# Designing a minibinder against Candida albicans eL20

The starting design was a 64-residue minibinder whose two helices lay across a group of strands on its target, the large ribosomal subunit protein eL20 from Candida albicans. Nothing here rests on measurement: every structure and every effect on binding was predicted.

Target sequence: MSRLNEYQVIGRNLPTESVPEPKLFRMRIFAPNTVVAKSRYWYFLQKLHKVKKASGEIVSVNIISEAKPTKVKTFGIWLRYESRSGIHNMYKEYRDVTRVGAVETMYQDLAARHRARFRSIHILKVVELEKTDDVKRQYVKQFLTKDLKFPLPHRVQKSKKLFQATAPTTFY

Starting binder: SKEEEVEMLREKLAFLVEFFGDSFQNAIDDNEGNLEEAIRQVIFHAKVFEEMLEELLEEYEEIQ

A model of the two together, with the target as the first chain:
Amino acid sequence: MSRLNEYQVIGRNLPTESVPEPKLFRMRIFAPNTVVAKSRYWYFLQKLHKVKKASGEIVSVNIISEAKPTKVKTFGIWLRYESRSGIHNMYKEYRDVTRVGAVETMYQDLAARHRARFRSIHILKVVELEKTDDVKRQYVKQFLTKDLKFPLPHRVQKSKKLFQATAPTTFY
Amino acid sequence: SKEEEVEMLREKLAFLVEFFGDSFQNAIDDNEGNLEEAIRQVIFHAKVFEEMLEELLEEYEEIQ
């Protein structure tokens, strides 16, 4: 897998007499180059809005840069991947200085753990997590809560707990 | 057509509901024995779900 960039791809249906100014569809896509970014764009646009490559046009493709590339952040990624056994909807967290870096780590992690290929992984949303989320802090005051639980990157042996009559809930 | 666009938004809504249903259940399952953390994580996922629903509603209003 080549290094990834984040692209903003904007496209639309070709203008017609009935719709002379079609709406624009903007997507943020992680890809190794613009060719792959455009291919993924049409794939998703056709599925989501039934806009075919032949009846549409790409207006622009731009690279999105990280605003603060030296600050370590935590990124939450909602994703879906397909395996031989079915479709899996997952949420994963990764620490990195860039969104692109976090996404690269996600692809590497899924390839290693699930042998998921780049093409079989669909990112739904990537969010930079802050410990002081404004909306969540109003709820947190009512519940004495902490930050989102970050899964350990090395493993959790839940199957061992399933075979025990009473399993300790201790951290491993 | 407008009817086709609305149907696509209905399909997107159904997908988001299914996806976040899994996210909520996973948050509960991953926090067995810690009700406070389970509730916190469900709230976190629910907030993101709400944001995505608001985006979907905006798409619908643009069709109107």

The target's Trp78 sat in the middle of the interface. The binder surrounded it with Phe19 and Phe20 from helix 1 and Phe44, His45 and Val48 from helix 2, with His45 also making a hydrogen bond to it. Nearby, the binder's Phe15, Leu16, Phe19 and Met52 covered the target's Leu124. The binder's Asp22 hydrogen-bonded to the target's Asn89, its Glu55 formed a salt bridge with the target's Lys125, and its Met8 rested against the target's Leu48, His49 and Lys50.

A script chose the swaps. Each variant was built on the current lead, meaning the best design so far, and compared with it.

1. Glu62→Ala was predicted to be probably detrimental to binding, relative to the starting design. Neither side chain made a lasting target contact from this spot near the end of helix 2. The binder shifted, bringing its Met8, Glu11 and Lys12 against the target's Ala165 or Thr166. Losing a negative charge may be unhelpful against a target so rich in lysine and arginine, but the contacts gave no direct explanation. The swap was dropped.

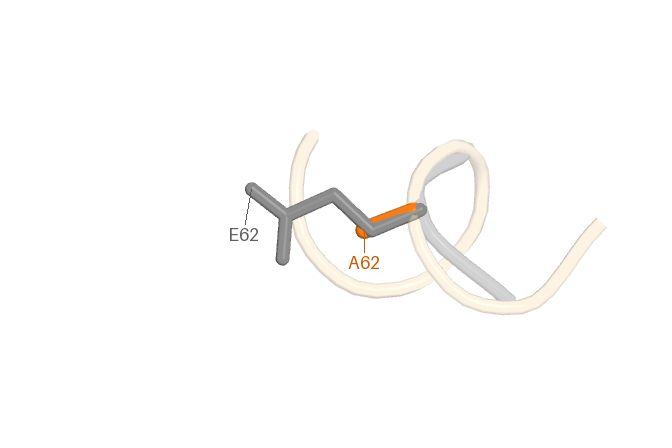
Glu62→Ala, with the old side chain in gray and the new in orange; target residues, blue in the close-ups, are too distant to appear here. Only one of the repeated predictions is pictured each time, with dashes for its possible hydrogen bonds; the text goes by what most predictions agree on, which may be fewer bonds.

2. With Glu37→Gln/Glu62→Gln, the modelled binder gripped the target about as well as the current lead. In helix 2, Gln37 made a hydrogen bond to the backbone of the target's Lys136, where glutamate had had no regular partner, while position 62 stayed free. As the binder moved, its Glu55 lost the salt bridge to the target's Lys125 and its Glu18 gained one to the target's Lys158. Gains and losses may have cancelled, and neither swap was kept.

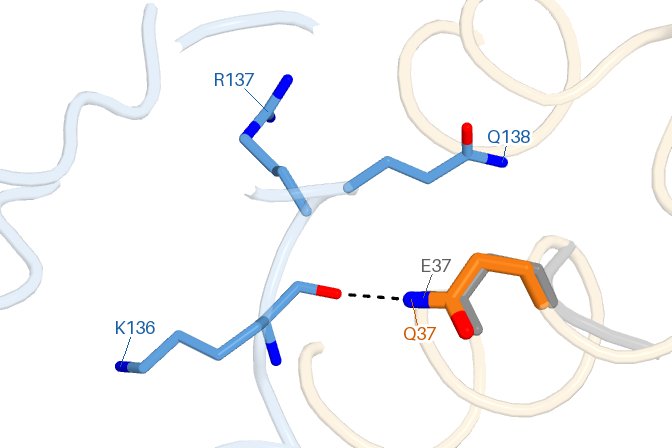
Glu37→Gln beside the target's Lys136, Arg137 and Gln138, with the old binder overlaid on the new pose.

3. Predicted binding strength for the Val48→Glu variant was lower than for the current lead. Like valine, the glutamate lay against the target's Trp78 and Lys125, and it added a salt bridge to that lysine. However, the binder shifted: its Glu55 lost its own bridge to Lys125, and its Met8 left the target's Leu48. The binder's Glu37 paired with the target's Lys141, but its Arg40 came close to the like-charged target Lys136. In this setting, the new salt bridges apparently did not repay the rearrangement, and the current lead stood.

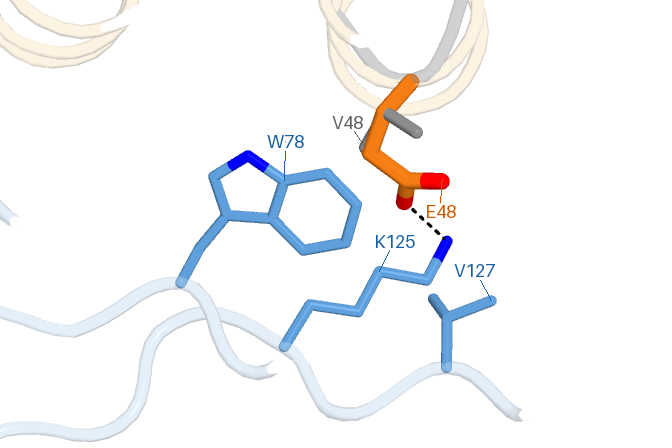
Val48→Glu with the target's Trp78, Lys125 and Val127.

4. Swapping in Phe20→Trp/Lys47→Met gave a binder predicted to be weaker. Trp20 leaned on the target's Trp78 as phenylalanine had, and Met47 in helix 2 reached the target's Tyr139, whereas lysine had held no lasting contact. Other contacts formed in the altered pose, but the binder's Leu16 came off the target's Leu124 and its Val48 off the target's Lys125. The larger ring may have disturbed the central packing, although its effect could not be separated from the methionine's. Both were discarded.

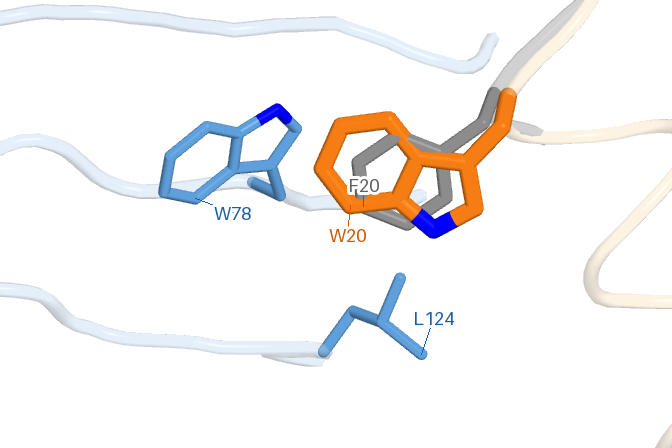
Phe20→Trp near the target's Trp78 and Leu124.

5. Per the model, binding moved downward from the current lead after Arg40→Gln/Ile43→Leu. Neither original helix 2 residue had engaged the target consistently. Gln40 gained a hydrogen bond to the target's Arg137, while Leu43 stayed unengaged. The binder repositioned, gaining contacts that included a salt bridge from its Asp29 to the target's Arg155, while its Met8 lost the target's Leu48. These mostly favorable-looking changes did not explain the decline, and the pair was set aside.

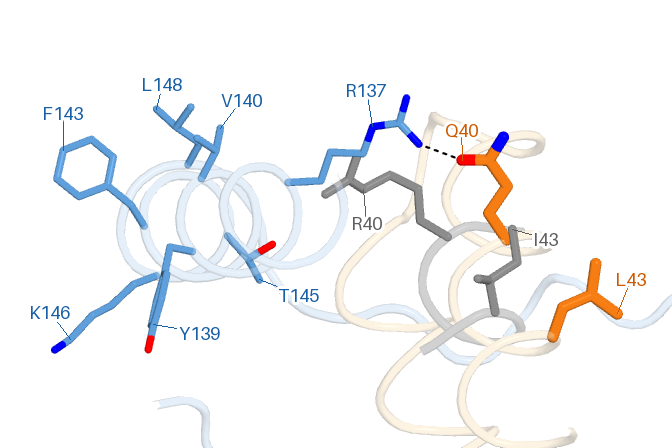
Arg40→Gln/Ile43→Leu, with target residues including Arg137, Tyr139, Val140 and Phe143.

6. Met8→Tyr was computed to be detrimental to binding, relative to the current lead. Early in helix 1, methionine had touched the target's Leu48, His49 and Lys50. Tyrosine kept only Lys50 of these, and reached the target's Phe163 and Tyr172, hydrogen-bonding to the latter. In the accompanying shift, the binder's Phe15 and Leu16 both left the target's Leu124, and Phe15 also left the target's Arg80. The rigid ring seemingly won contacts near the target's C-terminus at the expense of packing on the strands. Methionine stayed.

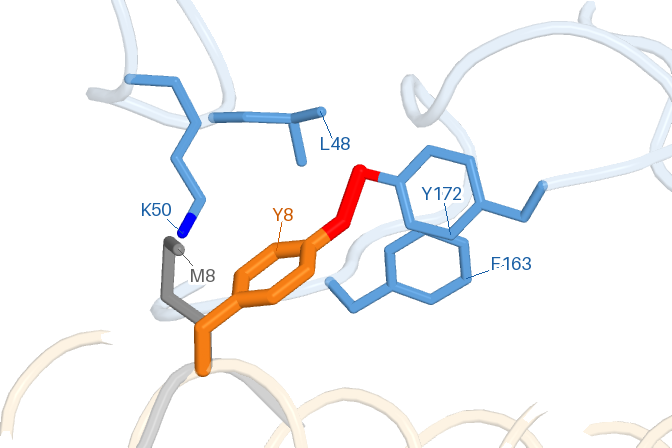
Met8→Tyr among the target's Leu48, Lys50, Phe163 and Tyr172.

7. With Val48→Arg/Glu62→Ala, the binder was predicted to grip the target far worse. Arg48 still touched the target's Trp78, but exchanged valine's contact with the target's Lys125 for one with Val127 and placed a positive charge near the target's Lys136. The shifted binder also brought its Arg40 near the target's Arg137 and its Lys47 near that same Lys136. Position 62 remained out of contact. Charge repulsion was a plausible cause, though Glu62→Ala, probably harmful alone, may have contributed. Neither was retained.

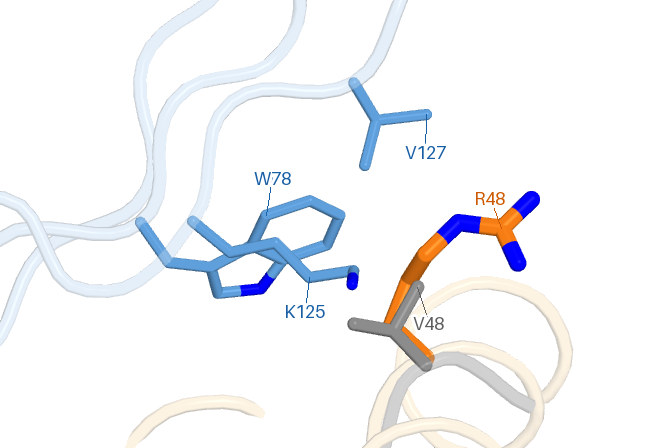
Val48→Arg with the target's Trp78, Lys125 and Val127.

8. Modelled binding strength for Lys12→Phe/Glu37→Lys fell below the current lead's. In helix 1, Lys12 had only grazed the target's Leu48 and His49, while phenylalanine settled against the target's Pro168 and Phe171. Position 37 had no stable partner before or after. The binder gained further contacts toward the target's C-terminus, but its Met8, Leu16 and Glu55 lost their links to the target's Leu48, Leu124 and Lys125, respectively. The new ring may have drawn helix 1 away, and the charge reversal may also have cost something. Both swaps were dropped.

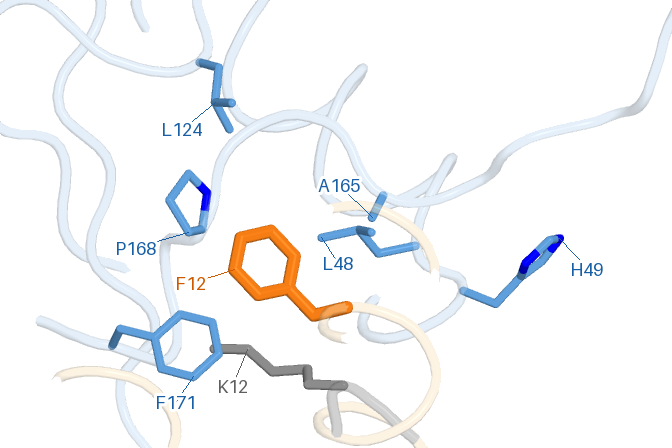
Lys12→Phe, with target residues including Leu48, His49, Pro168 and Phe171.

9. Swapping in Asn31→Gln/Glu36→Leu left the binder probably weaker in the prediction. Gln31 in helix 1 just brushed the target's Val140, where asparagine had made no lasting contact, and position 36 in helix 2 had no regular partner either way. The pose changed, pairing the binder's Glu18 with the target's Lys160 but separating its Phe15 from the target's Leu124 and its Glu55 from the target's Lys125. Those losses may have outweighed the peripheral gains. The current lead was unchanged.

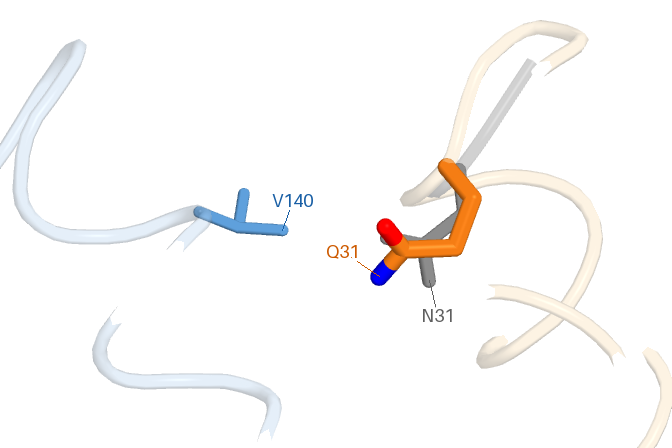
Asn31→Gln beside the target's Val140.

10. According to the model, binding after Asp22→Tyr/Phe44→Ile moved sharply downward. Asp22 had hydrogen-bonded to the target's Asn89, and Phe44 had nestled among the target's Trp78, Tyr91, Leu129 and Lys136. The variant could not be placed reliably on the target, so its new contacts were unknown. A smaller, branched isoleucine might fill the phenyl ring's space poorly, and a bulky tyrosine might not reproduce aspartate's hydrogen bond, but neither swap was tested alone. Both were rejected.

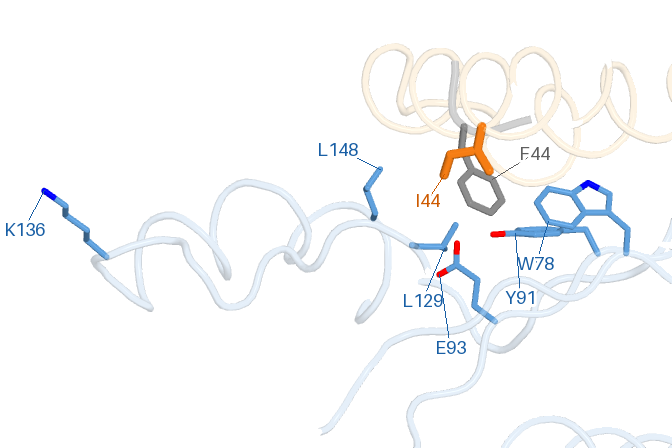
Phe44→Ile, with target residues including Trp78, Tyr91, Leu129 and Lys136.

11. Asp30→Glu/Val48→Thr was expected to be roughly neutral for binding, relative to the current lead. In helix 1, Asp30 had scarcely reached the target's Lys149. In a shifted pose, the longer glutamate formed a salt bridge with the target's Lys141 and lay against its Leu152. Threonine, similar in shape to valine, preserved the contacts with the target's Trp78 and Lys125. Either both swaps mattered little or their effects offset each other. The starting design remained the current lead.

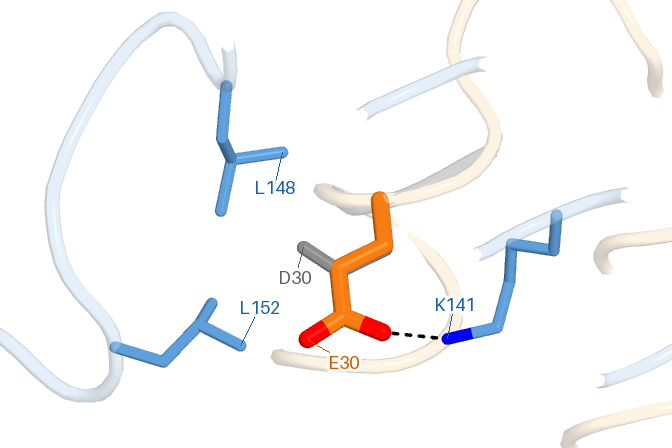
Asp30→Glu with the target's Lys141, Leu148 and Leu152.

12. With Gln41→Glu, the binder gripped the target better in the model. Glutamine at this helix 2 position had had no consistent partner. Glutamate rested against the target's Lys136 and formed a salt bridge with the neighboring Arg137, while a shift brought the binder's Phe20 onto the target's Leu124. Since the two side chains are nearly the same size, the benefit plausibly came from presenting a negative charge to this positive loop. This variant became the current lead.

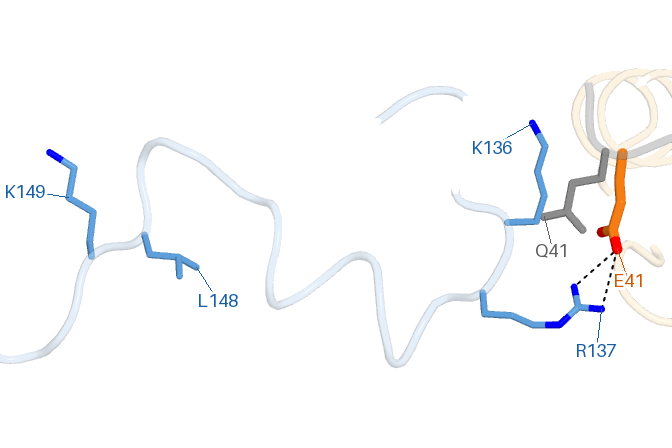
Gln41→Glu with the target's Lys136, Arg137, Leu148 and Lys149.

13. Computed binding strength for Glu18→Asp/Asp30→Glu was slightly higher than for the current lead, which now carried Glu41. In helix 1, Glu18 had only skimmed the target's Asn89, whereas the shorter aspartate made a salt bridge with the target's Arg80. Position 30 stayed in marginal contact with the target's Arg137. The pose held, and the binder's Asp22 picked up packing against Asn89. The new charge pair seemed the likelier source of the small gain, although it was not isolated. Both swaps were carried forward.

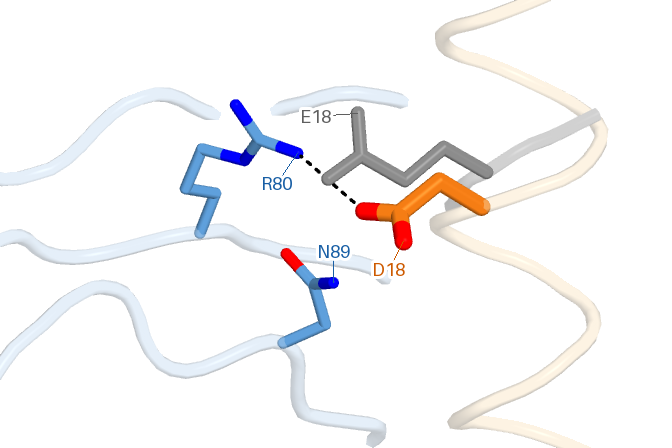
Glu18→Asp beside the target's Arg80 and Asn89.

14. Swapping in Ser23→Ile/Val48→Glu produced a binder predicted to be stronger than the current lead. In helix 1, serine had barely reached the target's Trp78, while the larger, hydrophobic isoleucine pressed against both that ring and the target's Met90. Glu48 kept valine's contacts with the target's Trp78 and Lys125 and added a salt bridge to the lysine. The binder's Lys12 gained packing on the target's Leu48, though its Met8 left the target's His49 and its Leu16 and Phe20 left the target's Leu124. Val48→Glu alone had been unfavorable in variant 3, where the binder shifted, but here the pose held. Isoleucine may have outweighed a cost, or it and the earlier swaps may have let glutamate fit. Both were kept.

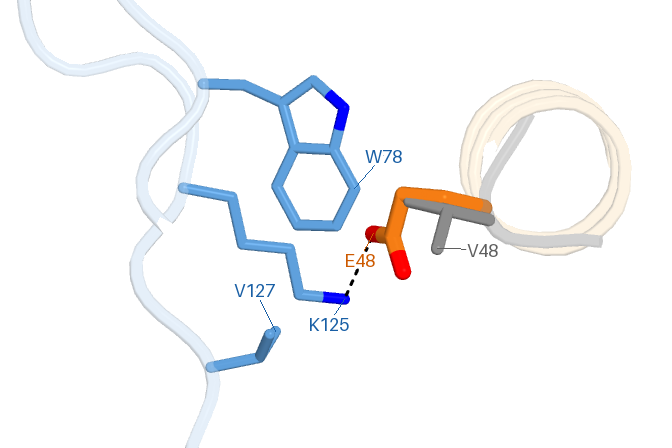
Val48→Glu, shown with the target's Trp78, Lys125 and Val127.

The best design overall was variant 14, carrying Glu18→Asp/Ser23→Ile/Asp30→Glu/Gln41→Glu/Val48→Glu. It was predicted to bind far better than the starting design, with a confidently modelled interface.

Final binder: SKEEEVEMLREKLAFLVDFFGDIFQNAIDENEGNLEEAIREVIFHAKEFEEMLEELLEEYEEIQ

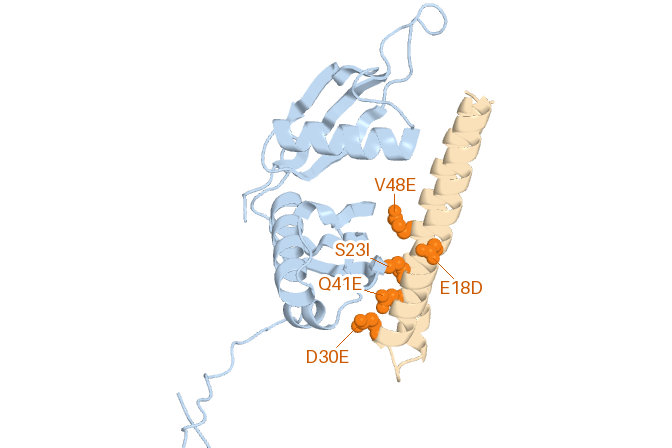
The whole final complex, with the target in pale blue, the binder in pale orange and the side chains that differ from the start as orange spheres.

The predictions favored a binder that enclosed the target's Trp78 in aromatic and hydrophobic side chains: Phe19, Phe20, Ile23 and Phe44, with His45 supplying a hydrogen bond. The binder's Phe15 and Met52 covered the target's Leu124, its flexible Met8 met the target's Leu48 and Lys50, and its small, polar Asp22 and Asn26 hydrogen-bonded to the target's Asn89.

Around that center, they favored acidic side chains facing the target's positive charges. The clearest case was binder Glu41 opposite target Arg137. In the final model, the binder's Glu37 also paired with target Lys141, its Glu48 and Glu51 with target Lys125, and its Glu62 with target Lys23. Position 48 called for care, since glutamate there was part of a gain only alongside other swaps.

The predictions argued against placing positive charge near the target's Lys136 and Arg137, against bulkier rings at binder positions 8, 12 and 20, and against replacing the binder's Asp22 and Phe44 together, though most of that evidence came from paired swaps. Extra contacts toward the target's C-terminus brought no predicted improvement, and often came at the expense of the hold on its Leu124 and Lys125.